The target is the Ser/Thr protein kinase RdoA, a MazF antagonist from an unclassified Paenibacillus, or possibly one domain of it: MDRLLDECQYSWYAEDIAIQLYYLLYVFGEDSKSERKVQYELFIKHFEQGYTEDGRHMPEGWKDQLGLFLRLREIIVFVGMHQSWDLSQPDDWTRDFLRDSRMRITKGVSLIDEF

The starting binder is a 118-residue nanobody: EVQLVESGGGLVQPGGSLRLSCAASDYTFSISVMGWYRQAPGKGREFVAAIISGGFTNYADSVKGRFTISRDNSKNTVYLQMNSLRAEDTAVYYCAAVPSSYSPPAYWGQGTQVTVSS

Backbone model:
Amino acid sequence: MDRLLDECQYSWYAEDIAIQLYYLLYVFGEDSKSERKVQYELFIKHFEQGYTEDGRHMPEGWKDQLGLFLRLREIIVFVGMHQSWDLSQPDDWTRDFLRDSRMRITKGVSLIDEF
Amino acid sequence: EVQLVESGGGLVQPGGSLRLSCAASDYTFSISVMGWYRQAPGKGREFVAAIISGGFTNYADSVKGRFTISRDNSKNTVYLQMNSLRAEDTAVYYCAAVPSSYSPPAYWGQGTQVTVSS
Repeated sequence: MDRLLDECQYSWYAEDIAIQLYYLLYVFGEDSKSERKVQYELFIKHFEQGYTEDGRHMPEGWKDQLGLFLRLREIIVFVGMHQSWDLSQPDDWTRDFLRDSRMRITKGVSLIDEF
Repeated sequence: EVQLVESGGGLVQPGGSLRLSCAASDYTFSISVMGWYRQAPGKGREFVAAIISGGFTNYADSVKGRFTISRDNSKNTVYLQMNSLRAEDTAVYYCAAVPSSYSPPAYWGQGTQVTVSS
């Protein structure tokens, strides 16, 4: 177990995985959903191959766990942007992102719930 | 708190190459994602590339096959190798580090200018 501190890449810590995944995916807006899905699938394949290399199985309910932590991370990012960014004249990406992020938060869904 | 210092920008001809570097002052593994964004004059911020601590990479479609992101964890440094440069790659390139904490989503460098012109 102590070696997990140095090799976290292939350990199931759902929050840590969701944080990395969120920041890899959030750049793909609603007009690039198909690319977001592709990048999600590539990330999960990469992680699953490393995690199951020695015969382990993905934890039961892993997708639901990721979904919950992705929703949490989105709220943190949304609040953080409103606290720390100058949003008086946002660029197009920032405006579209915040609109879409607000919609997902309101609906209670994550970046990956449509996959 | 993370401080980011970019270097490697400059003037280059179309088809040329540049290598950008970004050194982070805080080398903890709490920095989950490092990456590059760019902003051209009169345009919004555009994602370029990102890399996680485990080496998985992600690229914008506009740079796939031409740009390569890499990370040296021992130097807490991220690199962007830019090949086959085009005029539309002209922008200020910003390094970003994304922490795993509850703090704001990204820290940004001051930017380095890349100009692709004949």

Numbering runs sequentially along each chain, not by an antibody scheme. All structures and binding changes here are computed, and none is confirmed by measurement.

The nanobody sits against a largely helical surface. In CDR2, Ile52 rests on the target's Gln20 and Leu24, Phe56 nestles among target Leu24, Leu42, Phe43 and His46, and Asn58 hydrogen-bonds to the target's Leu24 backbone. Val33 of CDR1 and Val98 of CDR3 meet target Tyr23. Further along CDR3, Tyr102 lies against target Ile76, and Pro105 against target Val77, Met81 and Trp85. Framework residues Tyr37 and Phe47 cover target Val27, while Asp61 sits near the like-charged target Glu35.

Each variant mutates the template, the best binder so far, and replaces it only if predicted to bind better.

Problem: What is the binding outcome of leucine in place of Ile52?

Solution: A predicted reduction. Isoleucine contacts the target's Gln20 and Leu24, whereas the leucine variant cannot be placed reliably. Both side chains are hydrophobic and equal in size, so branching may matter in this template.

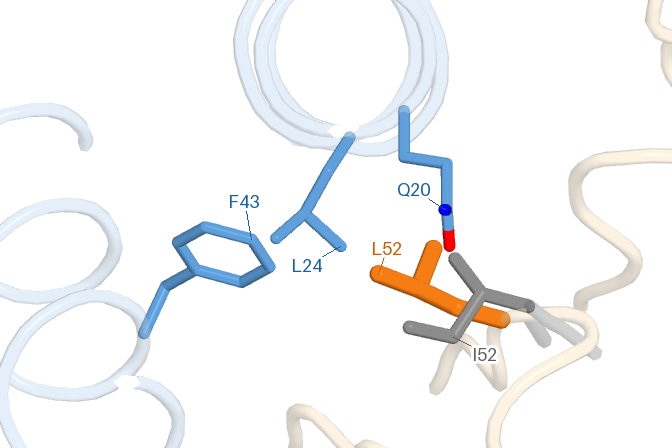
Leucine in place of Ile52 by target Gln20, Leu24 and Phe43, with the old side chain gray, the new one orange and target residues blue. Throughout, dashed lines are the polar contacts of just the one model drawn; the text counts only contacts that most of the models share.

Problem: Would ordering alanine in place of Gly54 give a better binder?

Solution: No, a worse one is predicted. This CDR2 glycine has no lasting target contact, yet the variant's binding mode is uncertain. Perhaps the loop needs backbone angles that glycine adopts most easily.

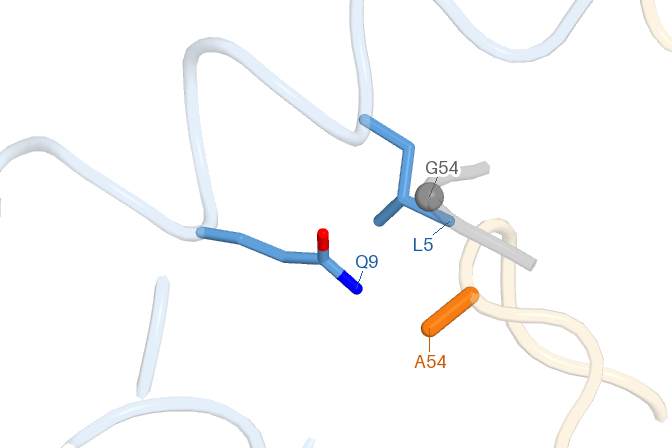
Alanine in place of Gly54, with target Leu5 and Gln9.

Problem: How is the thermodynamic favourability of binding affected by aspartate in place of Pro105?

Solution: It is predicted to go down. Proline's ring lies against the target's Val77, Met81 and Trp85, and no dependable complex emerges with aspartate. A charge is probably costly on this nonpolar patch.

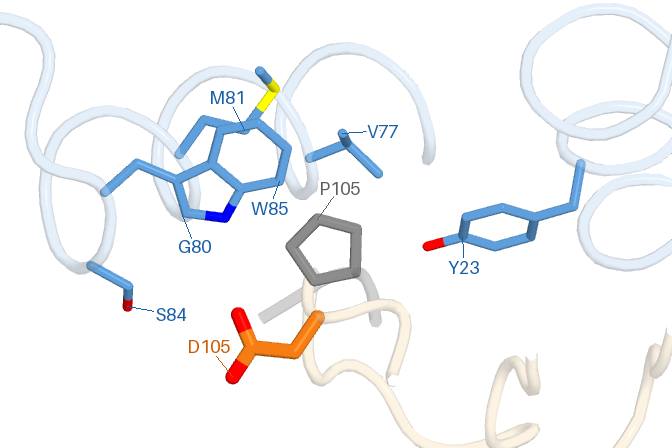
Aspartate in place of Pro105, near target Val77, Met81 and Trp85.

Problem: Is valine in place of Tyr59 worth it?

Solution: Probably not; binding is predicted to fall. This CDR2 tyrosine does not consistently reach the target, and the variant's placement is unclear, so contacts do not explain the loss.

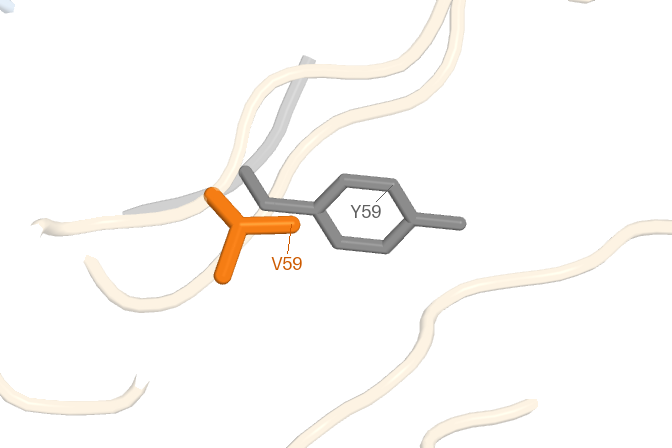
Valine in place of Tyr59, with no target residue close enough to draw.

Problem: How do histidine in place of Ser32 and tyrosine in place of Asn58 look for binding?

Solution: Poor; modelled binding deteriorates. Ser32 in CDR1 only grazes the target's Ile19 and Gln20, while Asn58 bonds to its Leu24 backbone and touches Gln39. The variant finds no convincing fit. Losing that hydrogen bond may hurt, though either larger ring could crowd the interface.

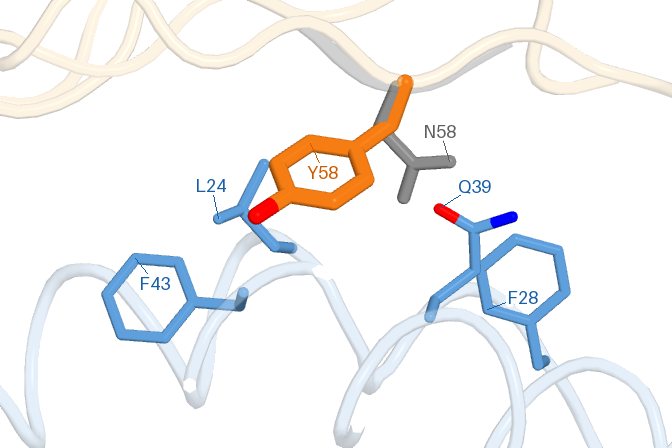
Tyrosine in place of Asn58, laid onto the earlier pose by target Leu24, Phe28 and Gln39.

Problem: How does a variant with alanine in place of both Val98 and Pro99, and arginine in place of Ser100, compare with the template in affinity?

Solution: It matches the template closely in prediction, and is not kept. Ala98 retains the contact with target Tyr23, which Ala99 now skims. Position 100 trades a faint touch on target Ile19 for one on Arg73. Binder Tyr37 gains a hydrogen bond to the target's Val27 backbone, as binder Phe47 leaves that residue. This CDR3 stretch seems tolerant.

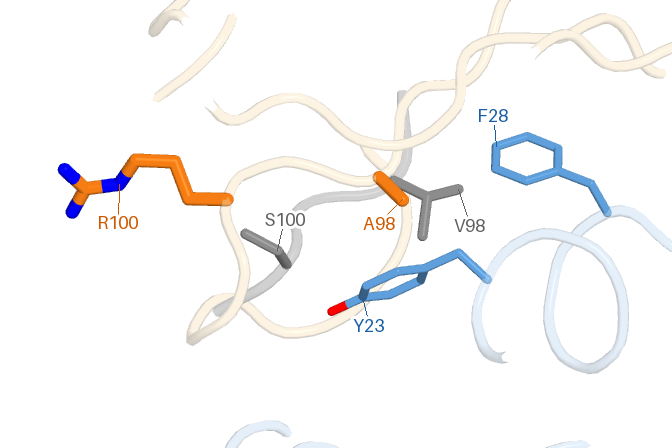
Arginine in place of Ser100 and alanine in place of Val98, with target Tyr23 and Phe28 and the old binder laid onto the new pose.

Problem: What is the binding outcome of glycine in place of Phe56 with isoleucine in place of Tyr102?

Solution: A large predicted reduction, with no trustworthy binding mode. Glycine has nothing to fill the phenylalanine's site among target Leu24, Leu42, Phe43 and His46. That is a likely cause, but the tyrosine ring against target Ile76 is removed too.

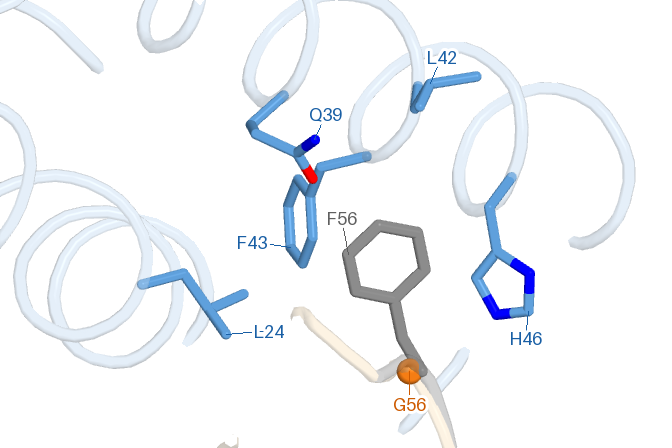
Glycine in place of Phe56, laid onto the earlier pose by target Leu24, Leu42, Phe43 and His46.

Problem: Would ordering threonine in place of Val98 give a better binder?

Solution: No, an equivalent one is expected, so the template stands. Threonine, shaped much like valine, keeps target Tyr23 and adds Phe28. The binder resettles, with Tyr37 bonding to the target's Val27 backbone and Ile52 leaving target Leu24. Gains and losses apparently cancel.

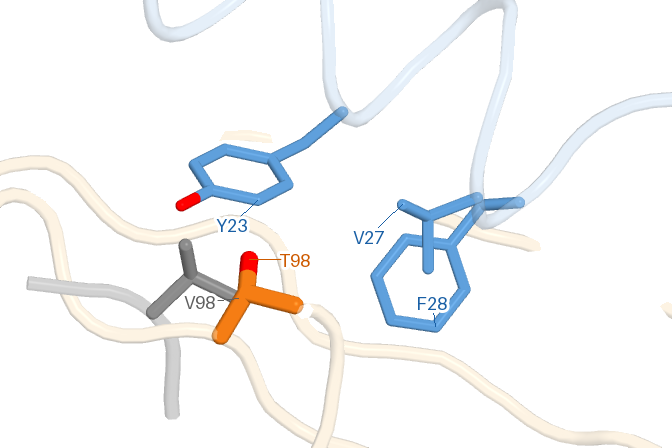
Threonine in place of Val98, with target Tyr23, Val27 and Phe28.

Problem: How is the favourability of binding affected by glutamine in place of Ser32, proline in place of Ser53 and histidine in place of Phe56?

Solution: It goes down sharply in the prediction, and the complex is poorly defined. Both serines only brush target Gln20, so Phe56 has most to lose. Histidine may be too polar for that largely hydrophobic site, although proline could also distort CDR2.

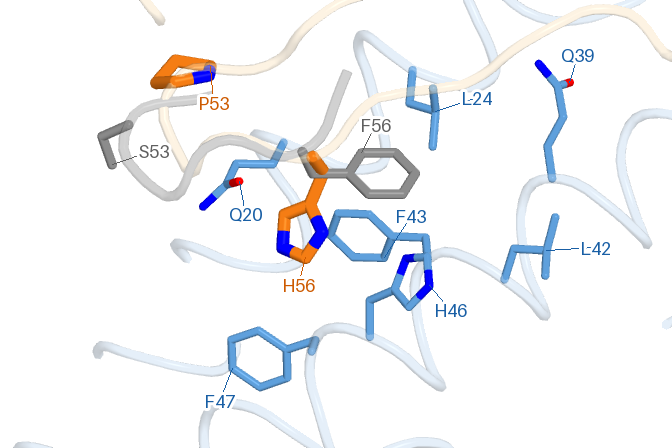
Histidine in place of Phe56 and proline in place of Ser53, near target Gln20, Leu24, Phe43 and His46.

Problem: Are arginine in place of Ser32, proline in place of Gly54 and phenylalanine in place of Tyr59 worth it?

Solution: Probably not; weaker binding is expected, with no reliable placement. Of the original residues, only Ser32 reaches the target, and lightly. Proline might restrict the loop at 54, as suspected for alanine, but no mutation is isolated.

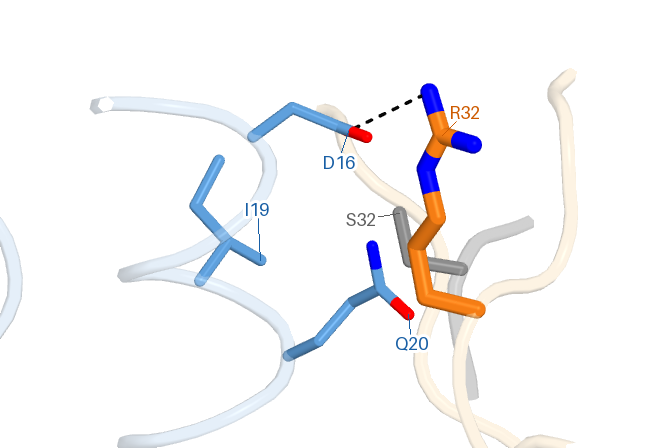
Arginine in place of Ser32, with target Asp16, Ile19 and Gln20.

Problem: How do aspartate in place of both Tyr102 and Ser103, and glycine in place of Pro105, look for binding?

Solution: Poor; predicted binding deteriorates. The binder moves, and Asp103 gains a backbone hydrogen bond with target Arg73. However, Asp102 gives up target Ile76, and Gly105 exchanges proline's nonpolar patch for a glancing contact with target Tyr23. The lost packing probably outweighs the bond.

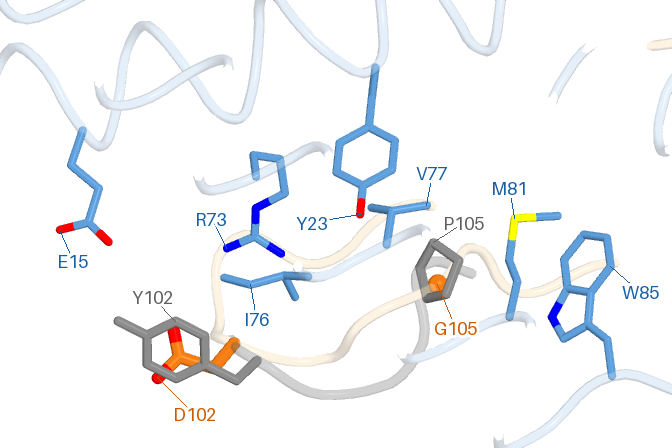
Glycine in place of Pro105 and aspartate in place of Tyr102, near target Tyr23, Ile76, Met81 and Trp85.

Problem: How does the variant with tryptophan in place of Ala106 compare with the template in affinity?

Solution: It is predicted to outperform the template, and takes its place. Alanine makes no regular contact from this CDR3 position, whereas tryptophan reaches the target's Tyr23, Val27, Trp85, Trp93 and Phe97. Its broad ring likely buries an aromatic surface previously left unused. Binder Val33 and Tyr37 also gain target Phe28, though they do so in variants with no predicted gain as well.

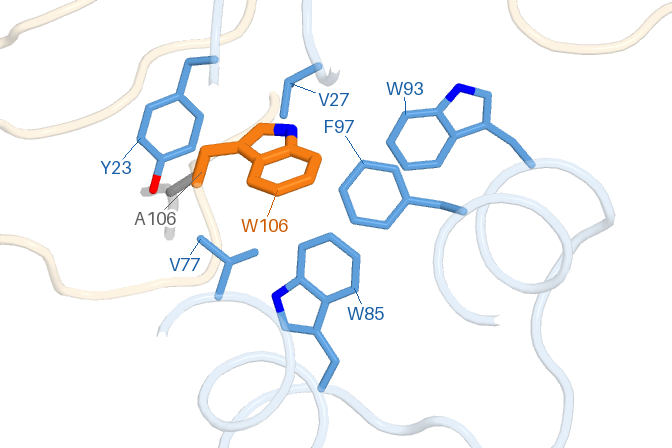
Tryptophan in place of Ala106, among target Tyr23, Val27, Trp85, Trp93 and Phe97.

Problem: What is the binding outcome of asparagine in place of Pro104?

Solution: No meaningful shift is predicted, and the template stays. This CDR3 proline skims target Ser84, and asparagine adds only faint contacts with target Tyr23 and Arg73. Neither seems to contribute much.

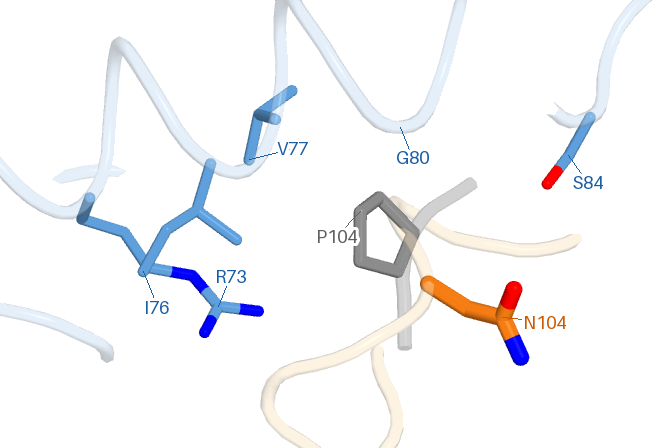
Asparagine in place of Pro104, near target Arg73 and Ser84.

Problem: Would ordering glutamine in place of Phe56, methionine in place of Val98 and aspartate in place of Pro105 give a better binder?

Solution: No, a far worse one is predicted, with no credible binding mode. Phe56 leaves its hydrophobic site, Val98 its contacts with target Tyr23 and Phe28, and Pro105 its contact with target Trp85. Asp105 was unfavourable alone, and polar glutamine plausibly compounds the loss.

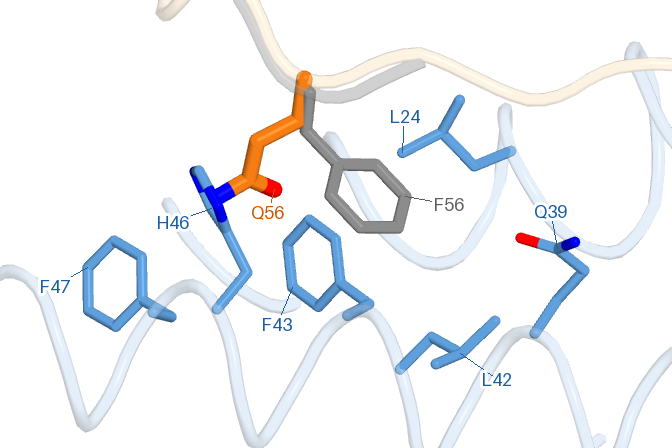
Glutamine in place of Phe56, laid onto the earlier pose by target Leu24, Leu42, Phe43 and His46.

Problem: How is the favourability of binding affected by alanine in place of Val33, aspartate in place of Ser103 and asparagine in place of Pro104?

Solution: It is predicted to go up, and all three enter the template. Ala33 keeps target Phe28, Asp103 loses serine's light touch on target Arg73, and Asn104 merely grazes target Tyr23. Elsewhere, binder Ser53, Ala60 and Trp108 gain target Gln20, Glu30 and Trp93 respectively, while Trp106 leaves target Tyr23. A smaller residue at 33 might let the binder settle better, but only Asn104 has been tried alone, with no clear effect.

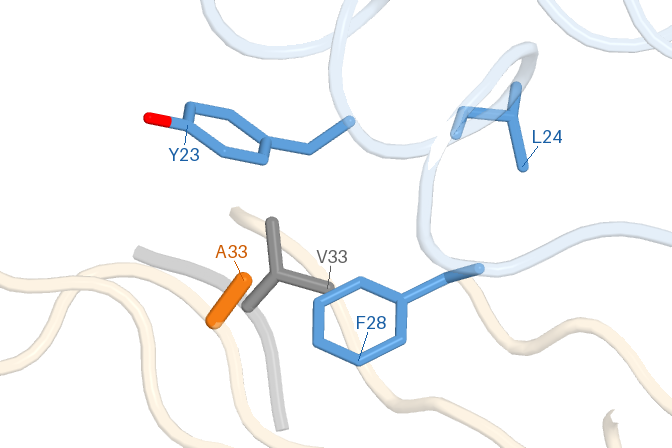
Alanine in place of Val33, with target Tyr23, Leu24 and Phe28.

Problem: Are leucine in place of Ile52 and glutamate in place of Gly55 worth it?

Solution: Probably, yes. A gain in binding is predicted, and both are kept. Isoleucine here contacts only target Leu24, while leucine also reaches Gln20. Glu55 stays clear of the target, as glycine did, but binder Gly54 gains a backbone hydrogen bond with target His46. Leucine alone was unfavourable in the starting design, so its effect seems to depend on Glu55 or the intervening mutations.

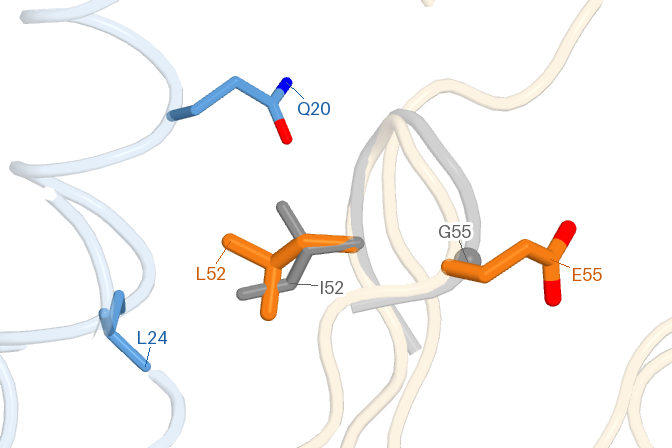
Leucine in place of Ile52 and glutamate in place of Gly55, with target Gln20 and Leu24.

This variant is the best overall, with a confidently modelled interface and far better predicted binding than the start. It carries Ala33, Leu52, Glu55, Asp103, Asn104 and Trp106: EVQLVESGGGLVQPGGSLRLSCAASDYTFSISAMGWYRQAPGKGREFVAAILSGEFTNYADSVKGRFTISRDNSKNTVYLQMNSLRAEDTAVYYCAAVPSSYDNPWYWGQGTQVTVSS

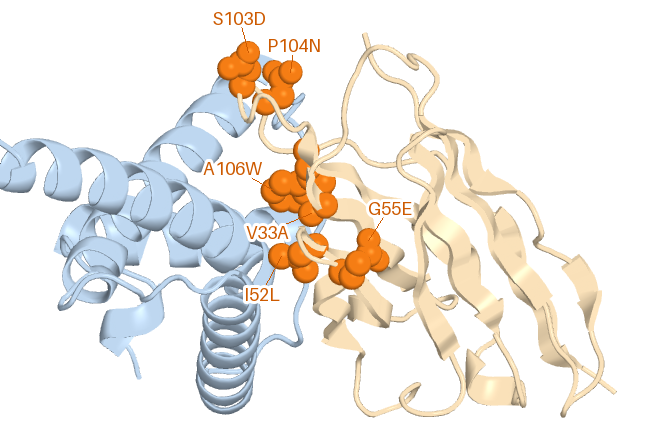
The final complex, with the target pale blue, the binder pale orange and side chains that differ from the start as orange spheres.

For this target, the predictions favour nonpolar side chains in two regions. One takes phenylalanine at binder position 56, among target Leu24, Leu42, Phe43 and His46. The other takes tryptophan at 106, against target Val27, Met81, Trp85, Trp93 and Phe97, with Pro105 alongside. Trp106 is the only mutation predicted to help on its own.

Between these regions, the modelled interface uses compact residues at binder positions 33 and 98 against target Phe28, an aliphatic residue at 52 against target Leu24, and Tyr102 against target Ile19, Tyr23 and Arg73. Hydrogen bonds from binder Tyr37, Gly54 and Asn58 add polar support, as does a salt bridge from binder Arg45 to target Asp91. Positions 98 to 100 and 104 appear to allow some variation.

The predictions argue against charge at 105, and for keeping Gly54 and Tyr59. They also disfavour small or polar replacements for Phe56, larger residues at 32, and loss of Asn58 or Tyr102, although those mutations are seen only in combination with others.